Mutations in an antibody Fv against bacterial arsenate reductase

Target, arsenate reductase (residues unprefixed): MSPQTVLILCTGNSCRSQMAAGFLRSFDAALTVHSAGTSPADKVHPLAIEVMQEKDIDISNARPEPVERYLSTPFDHVITVCDGAHESCPMFTGTVRNRQHIGFEDPALAEGTREEQLAIFRRIRDEIETRFREFYLSIKNREEAP

Starting Fv (heavy chain H: and light chain L:, each numbered sequentially): VH: EVQLVQSGAEVKKPGASVKVSCKASGYTTTGGEMYWVRQAPGQGLEWIGEIRLYNRKTNFNEKFKSRATLTVDTSTSTAYLELSSLRSEDTAVYYCARKGRSYYWGQGTLVTVSS VL: DIQMTQSPSSLSASVGDRVTITCKASQNVGKYLAWFQQKPGKAPKGLIRSASNLLSGVPSRFSGSGSGTDFTLTISSLQPEDFATYYCQQFFLPPYTFGQGTKVEIK

Every structure and outcome here came from prediction rather than laboratory measurement.

1. The first step combined R to H at positions H:52 and L:49, S to Y at L:50 and L to Q at L:93. It scored below the starting design, which remained the parent. H:R52 had formed a salt bridge with D126, and L:R49 another with D56, to which L:S50 hydrogen-bonded. The variant could not be placed reliably, but histidine, shorter and mostly uncharged, probably suited these carboxylates poorly.

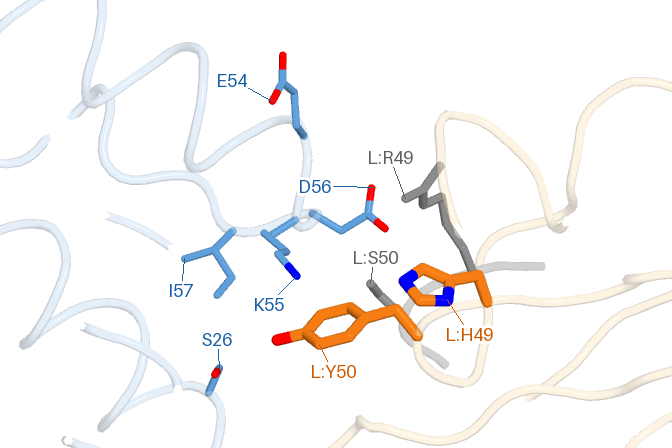
S to Y at L:50 and R to H at L:49 near E54, K55 and D56, with old side chains gray, new ones orange and target residues blue. The close-ups each come from a single predicted structure, whose polar contacts are dashed; some don't hold up in repeat predictions, and the text doesn't count them.

2. G to D at position H:100 was predicted to be helpful and was carried forward. The glycine, in CDR-H3, had only grazed E54, and the aspartate made no lasting contact, so the contacts left the gain unexplained.

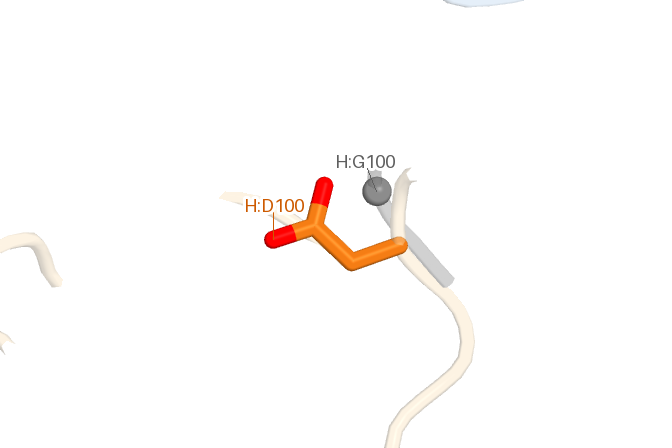
G to D at H:100, with no target residue close enough to draw.

3. G to S at position H:31, N to I at L:53 and F to Y at L:91 together came out ahead, giving a new parent. In CDR-L2, L:I53 packed against D56, which the asparagine had merely brushed. The other two positions had no steady partner. Closer packing may have helped, although no mutation was tested alone.

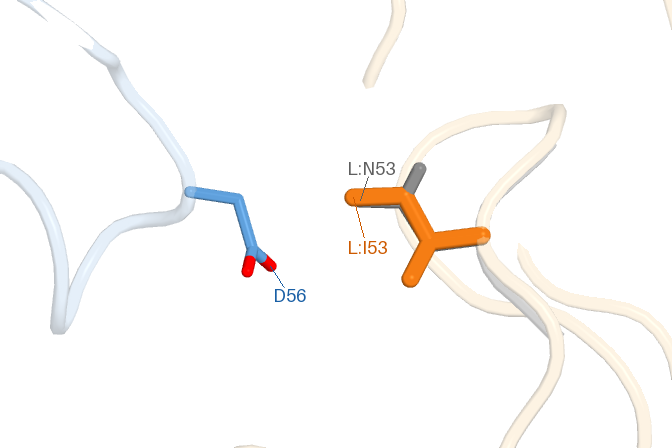
N to I at L:53 beside D56.

4. R to M at position H:52, R to L at H:101, F to G at L:92 and L to E at L:93 scored far below the parent and were dropped. No dependable pose emerged. In CDR-L3, L:F92 had rested against F27 and Y136, and L:L93 against L137. Stripping this hydrophobic cover was a plausible cause, as was removing two positive charges near acidic target residues.

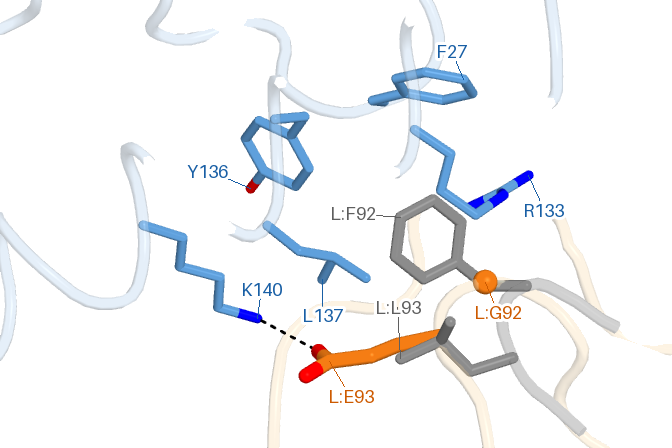
F to G at L:92 and L to E at L:93 near F27, Y136 and L137.

5. On its own, F to D at position L:92 was predicted to impair binding severely and was discarded. Besides packing against F27 and Y136, L:F92 had hydrogen-bonded through its backbone to R133. The variant's placement was uncertain, but a small carboxylate, costly to bury, presumably could not replace a ring against this aromatic patch.

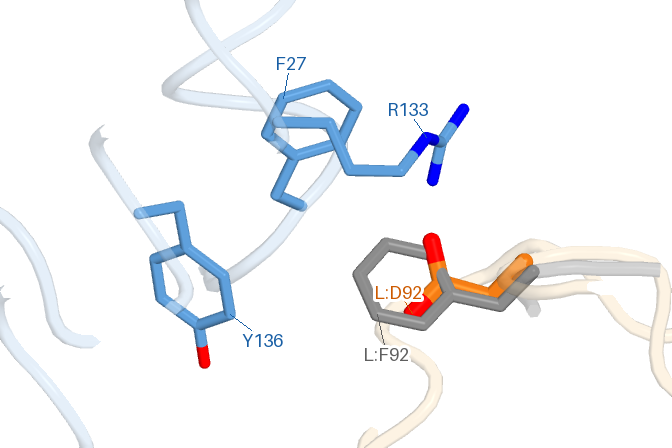
F to D at L:92, laid onto the parent's pose, with F27, R133 and Y136.

6. Y to R at position H:54 was predicted to be harmless, scoring about level with the parent, which was retained. The CDR-H2 tyrosine had lain against R123 and D126, whereas arginine only skimmed R122 and D126. That packing therefore seemed dispensable in this background.

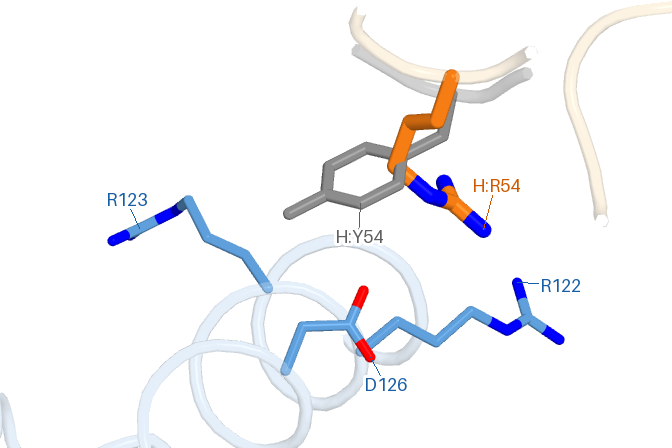
Y to R at H:54 near R122, R123 and D126.

7. This step joined R to G at position H:52, G to K at L:30, S to T at L:50 and I to T at L:53. It underperformed badly in silico, and the parent stood. H:R52 had contacted D126, L:S50 and L:I53 had met D56, and L:G30 had lightly touched S26 and F27. With three regions altered and no trustworthy pose, the cause could not be located.

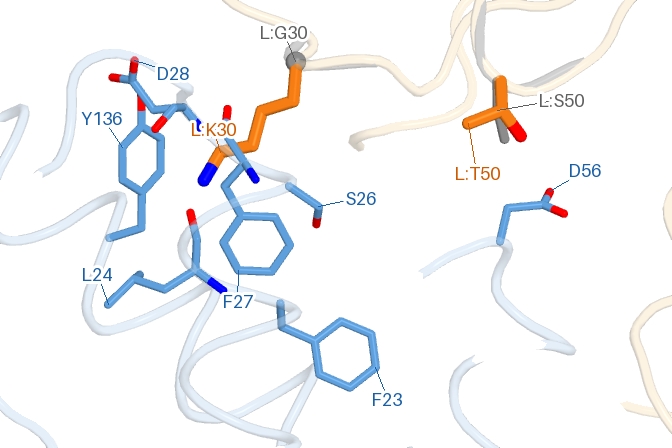
G to K at L:30 and S to T at L:50, laid onto the parent's pose, with S26, F27 and D56.

8. T to S at position H:29, N to D at H:55, R to F at H:56 and P to L at L:94 were predicted to improve binding, and all were kept. None of these positions held a steady target contact before or after. H:Y54, however, gained a hydrogen bond to D126, suggesting an indirect effect, perhaps on loop shape.

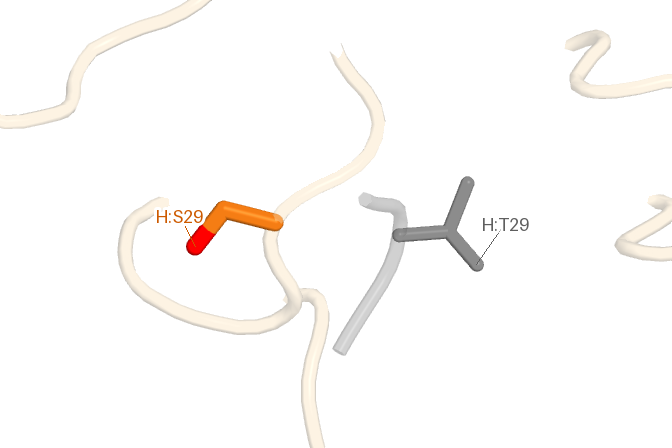
T to S at H:29, with the old binder laid onto the new pose and no target residue nearby.

9. S to G at position H:31, Y to W at L:32, F to Y at L:92 and L to S at L:93 came out far behind and were not adopted. L:Y32 had hydrogen-bonded to S26 and packed against S26 and F27, while L:F92 and L:L93 covered F27, R133, Y136 and L137. The variant found no convincing placement. Larger aromatics may have crowded this surface, and serine offered little to L137.

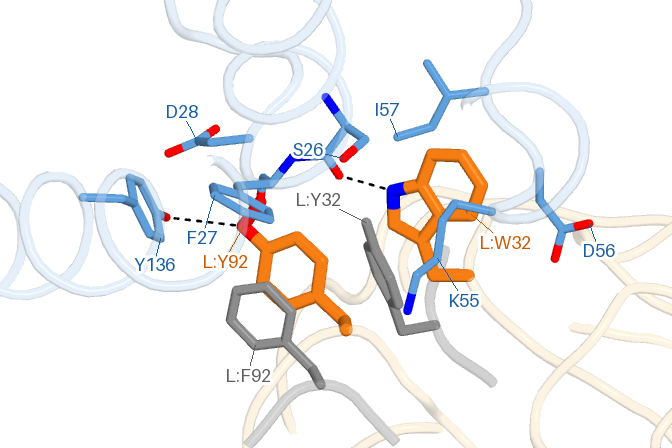
Y to W at L:32 and F to Y at L:92 near S26, F27 and Y136.

10. The single mutation N to D at position L:28 was predicted to be very harmful and was rejected. The CDR-L1 asparagine had hydrogen-bonded to Y136 and the backbone of F27. Aspartate lost both bonds and sat near the target's own D28. Since the two side chains are similar in shape, charge repulsion and the missing amide donor were the likely causes.

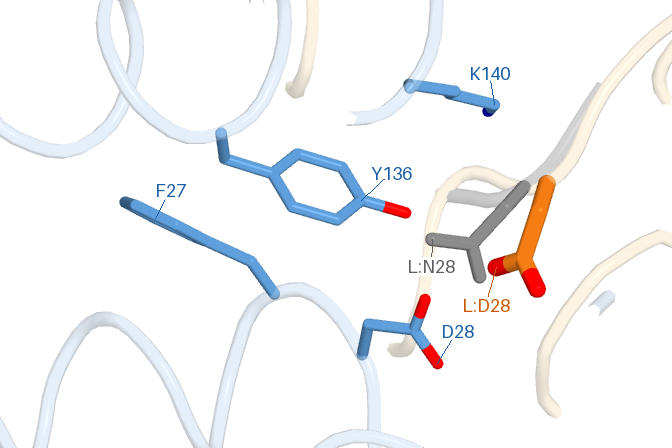
N to D at L:28 near the target's F27, D28 and Y136.

11. With Y to T at position H:54, R to L at L:49 and L to F at L:93, the design scored far below the parent and was set aside. H:T54 still hydrogen-bonded to D126, and L:F93 still met L137. However, L:L49 lost the salt bridge to D56, and L:N28 lost its hydrogen bonds. New heavy-chain bonds to K55, R125 and T130 apparently did not compensate.

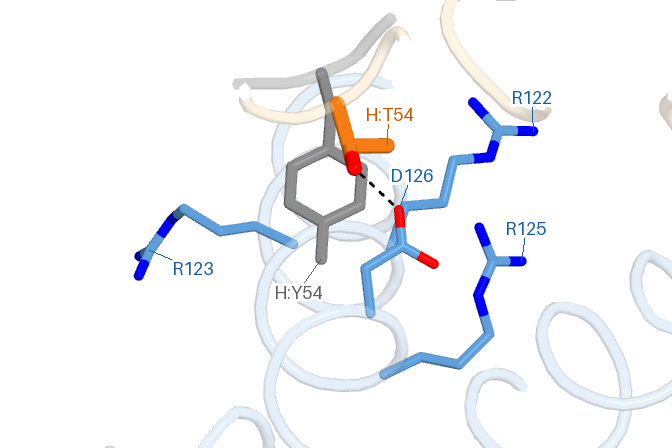
Y to T at H:54 near R122 and D126, with the old binder laid onto the new pose.

12. R to G at position H:101, G to R at L:30 and Y to V at L:32 were predicted to impair binding greatly, leaving the parent in place. H:R101 had leaned on E54, and L:Y32 on S26 and F27. The new pose was unreliable, but glycine and valine probably lacked the reach to preserve those contacts.

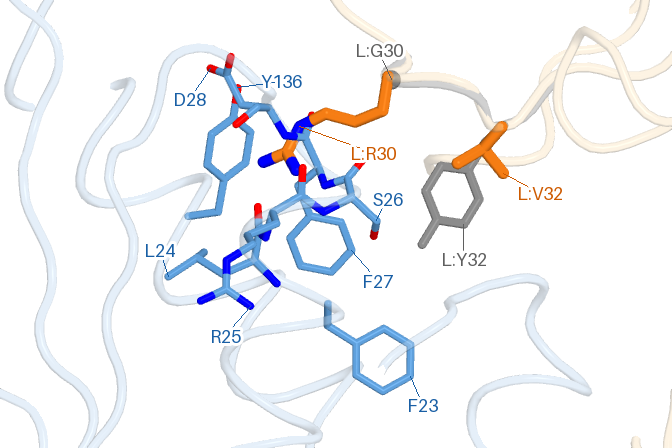
Y to V at L:32 and G to R at L:30, laid onto the parent's pose, with S26 and F27.

13. T to S at position H:30, S to L at H:31 and S to N at L:50 underperformed in silico and were dropped. H:L31 made fuller contact with R122, while L:N50 stayed against D56 without the serine's hydrogen bond. A small hydroxyl may have fitted that carboxylate better than the longer amide.

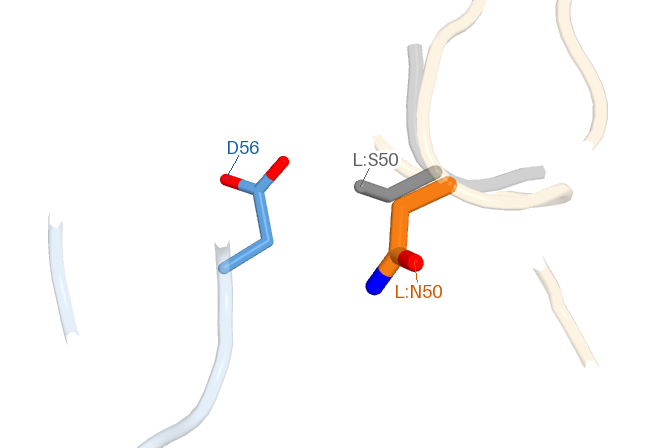
S to N at L:50 beside D56.

14. Next came R to G at position H:101, Y to F at L:32, R to K at L:49 and I to T at L:53. The set came out far behind and was discarded. L:K49 preserved the salt bridge to D56, and H:E33 gained one to K55. Yet L:F32, lacking a hydroxyl, lost the hydrogen bond to S26, and its packing against F27 also went. H:G101 released E54, and neither L:S50 nor L:T53 packed against D56. These losses probably added up.

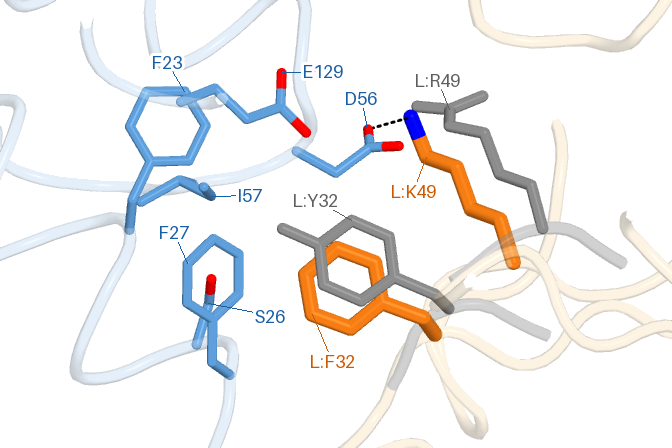
Y to F at L:32 and R to K at L:49 near S26, F27 and D56.

15. R to T at position H:101, F to L at L:92 and L to M at L:93 were predicted to be harmful and were not kept. L:L92 retained F27 and the backbone bond to R133 but lost Y136, which L:M93 picked up. H:T101 scarcely reached E54, and the H:Y54 hydrogen bond moved to the backbone of D126. Leucine appeared only a partial substitute for the ring, though its effect was not isolated.

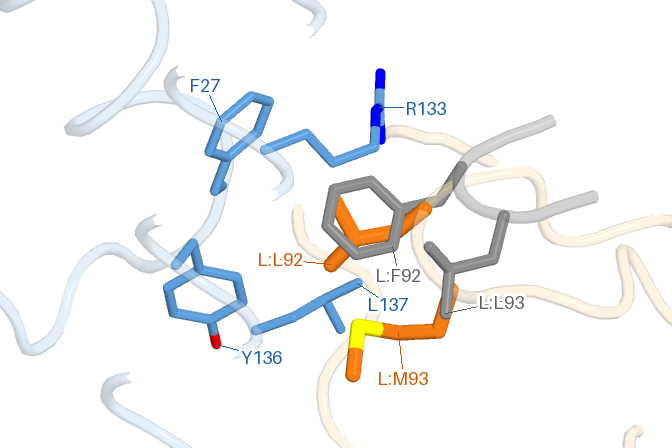
F to L at L:92 and L to M at L:93 near F27, R133, Y136 and L137.

16. R to I at position H:52, Y to R at H:54 and K to Y at L:31 scored far below the parent, which was retained. The Fv adopted a different pose: the salt bridge from H:52 to D126 disappeared, H:R54 paired with E134 near the like-charged R131, and L:Y31 met K55 and E129. Because H:R54 had been tolerated in step 6, the other mutations or the combination seemed more likely responsible.

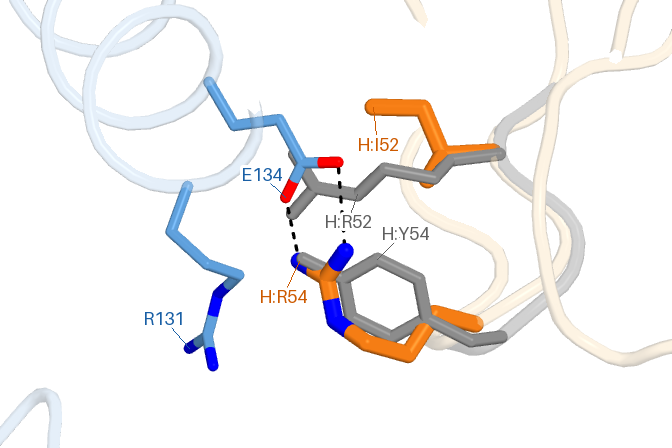
Y to R at H:54 and R to I at H:52 near R131 and E134, with the old binder laid onto the new pose.

17. R to K at position H:52, D to S at H:55, K to Y at H:57 and V to I at L:29 outperformed the parent in silico and were adopted. Of these, only H:K52 steadily contacted the target, keeping the salt bridge to D126 despite lying near K55. H:E33 gained a salt bridge to K55, possibly offsetting that repulsion, and H:Y54 gained a hydrogen bond to R125. No single mutation could be credited.

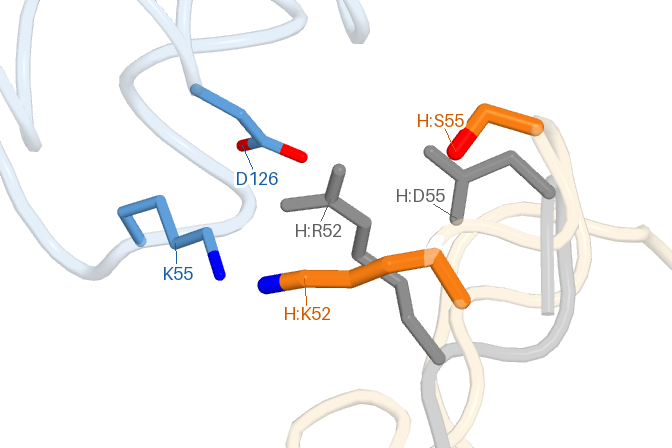
R to K at H:52 and D to S at H:55, with K55 and D126.

The best design carried the mutations of steps 2, 3, 8 and 17 and scored far above the start, with a confidently predicted interface: VH: EVQLVQSGAEVKKPGASVKVSCKASGYTSTSGEMYWVRQAPGQGLEWIGEIKLYSFYTNFNEKFKSRATLTVDTSTSTAYLELSSLRSEDTAVYYCARKDRSYYWGQGTLVTVSS VL: DIQMTQSPSSLSASVGDRVTITCKASQNIGKYLAWFQQKPGKAPKGLIRSASILLSGVPSRFSGSGSGTDFTLTISSLQPEDFATYYCQQYFLLPYTFGQGTKVEIK

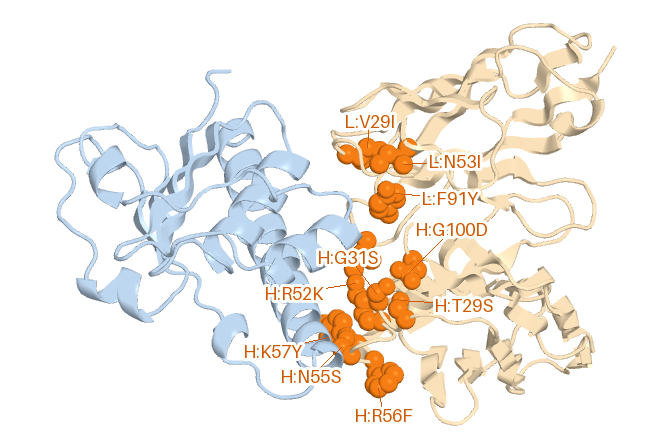
The final complex, with the target pale blue, the binder pale orange and side chains that differ from the start as orange spheres.

The predictions favored a light chain matched to two target patches. Around S26, F27 and Y136, they preferred phenylalanine at L:92 and a neutral amide at L:28, and aspartate alone at either position was very harmful. Combined mutations also pointed to tyrosine at L:32 and leucine at L:93. Around the acidic E54 and D56, they favored positive charges at L:49 and H:101, a small hydroxyl at L:50 and hydrophobic packing at L:53, again on combined evidence.

Near D126 and K55, the favored arrangement had arginine or lysine at H:52, glutamate at H:33 and a hydrogen-bonding tyrosine at the more tolerant H:54. Overall, the predictions argued against removing the positive charges facing the target's carboxylates or resizing the aromatics at L:32 and L:92, and for preserving that chemistry while varying the residues around it.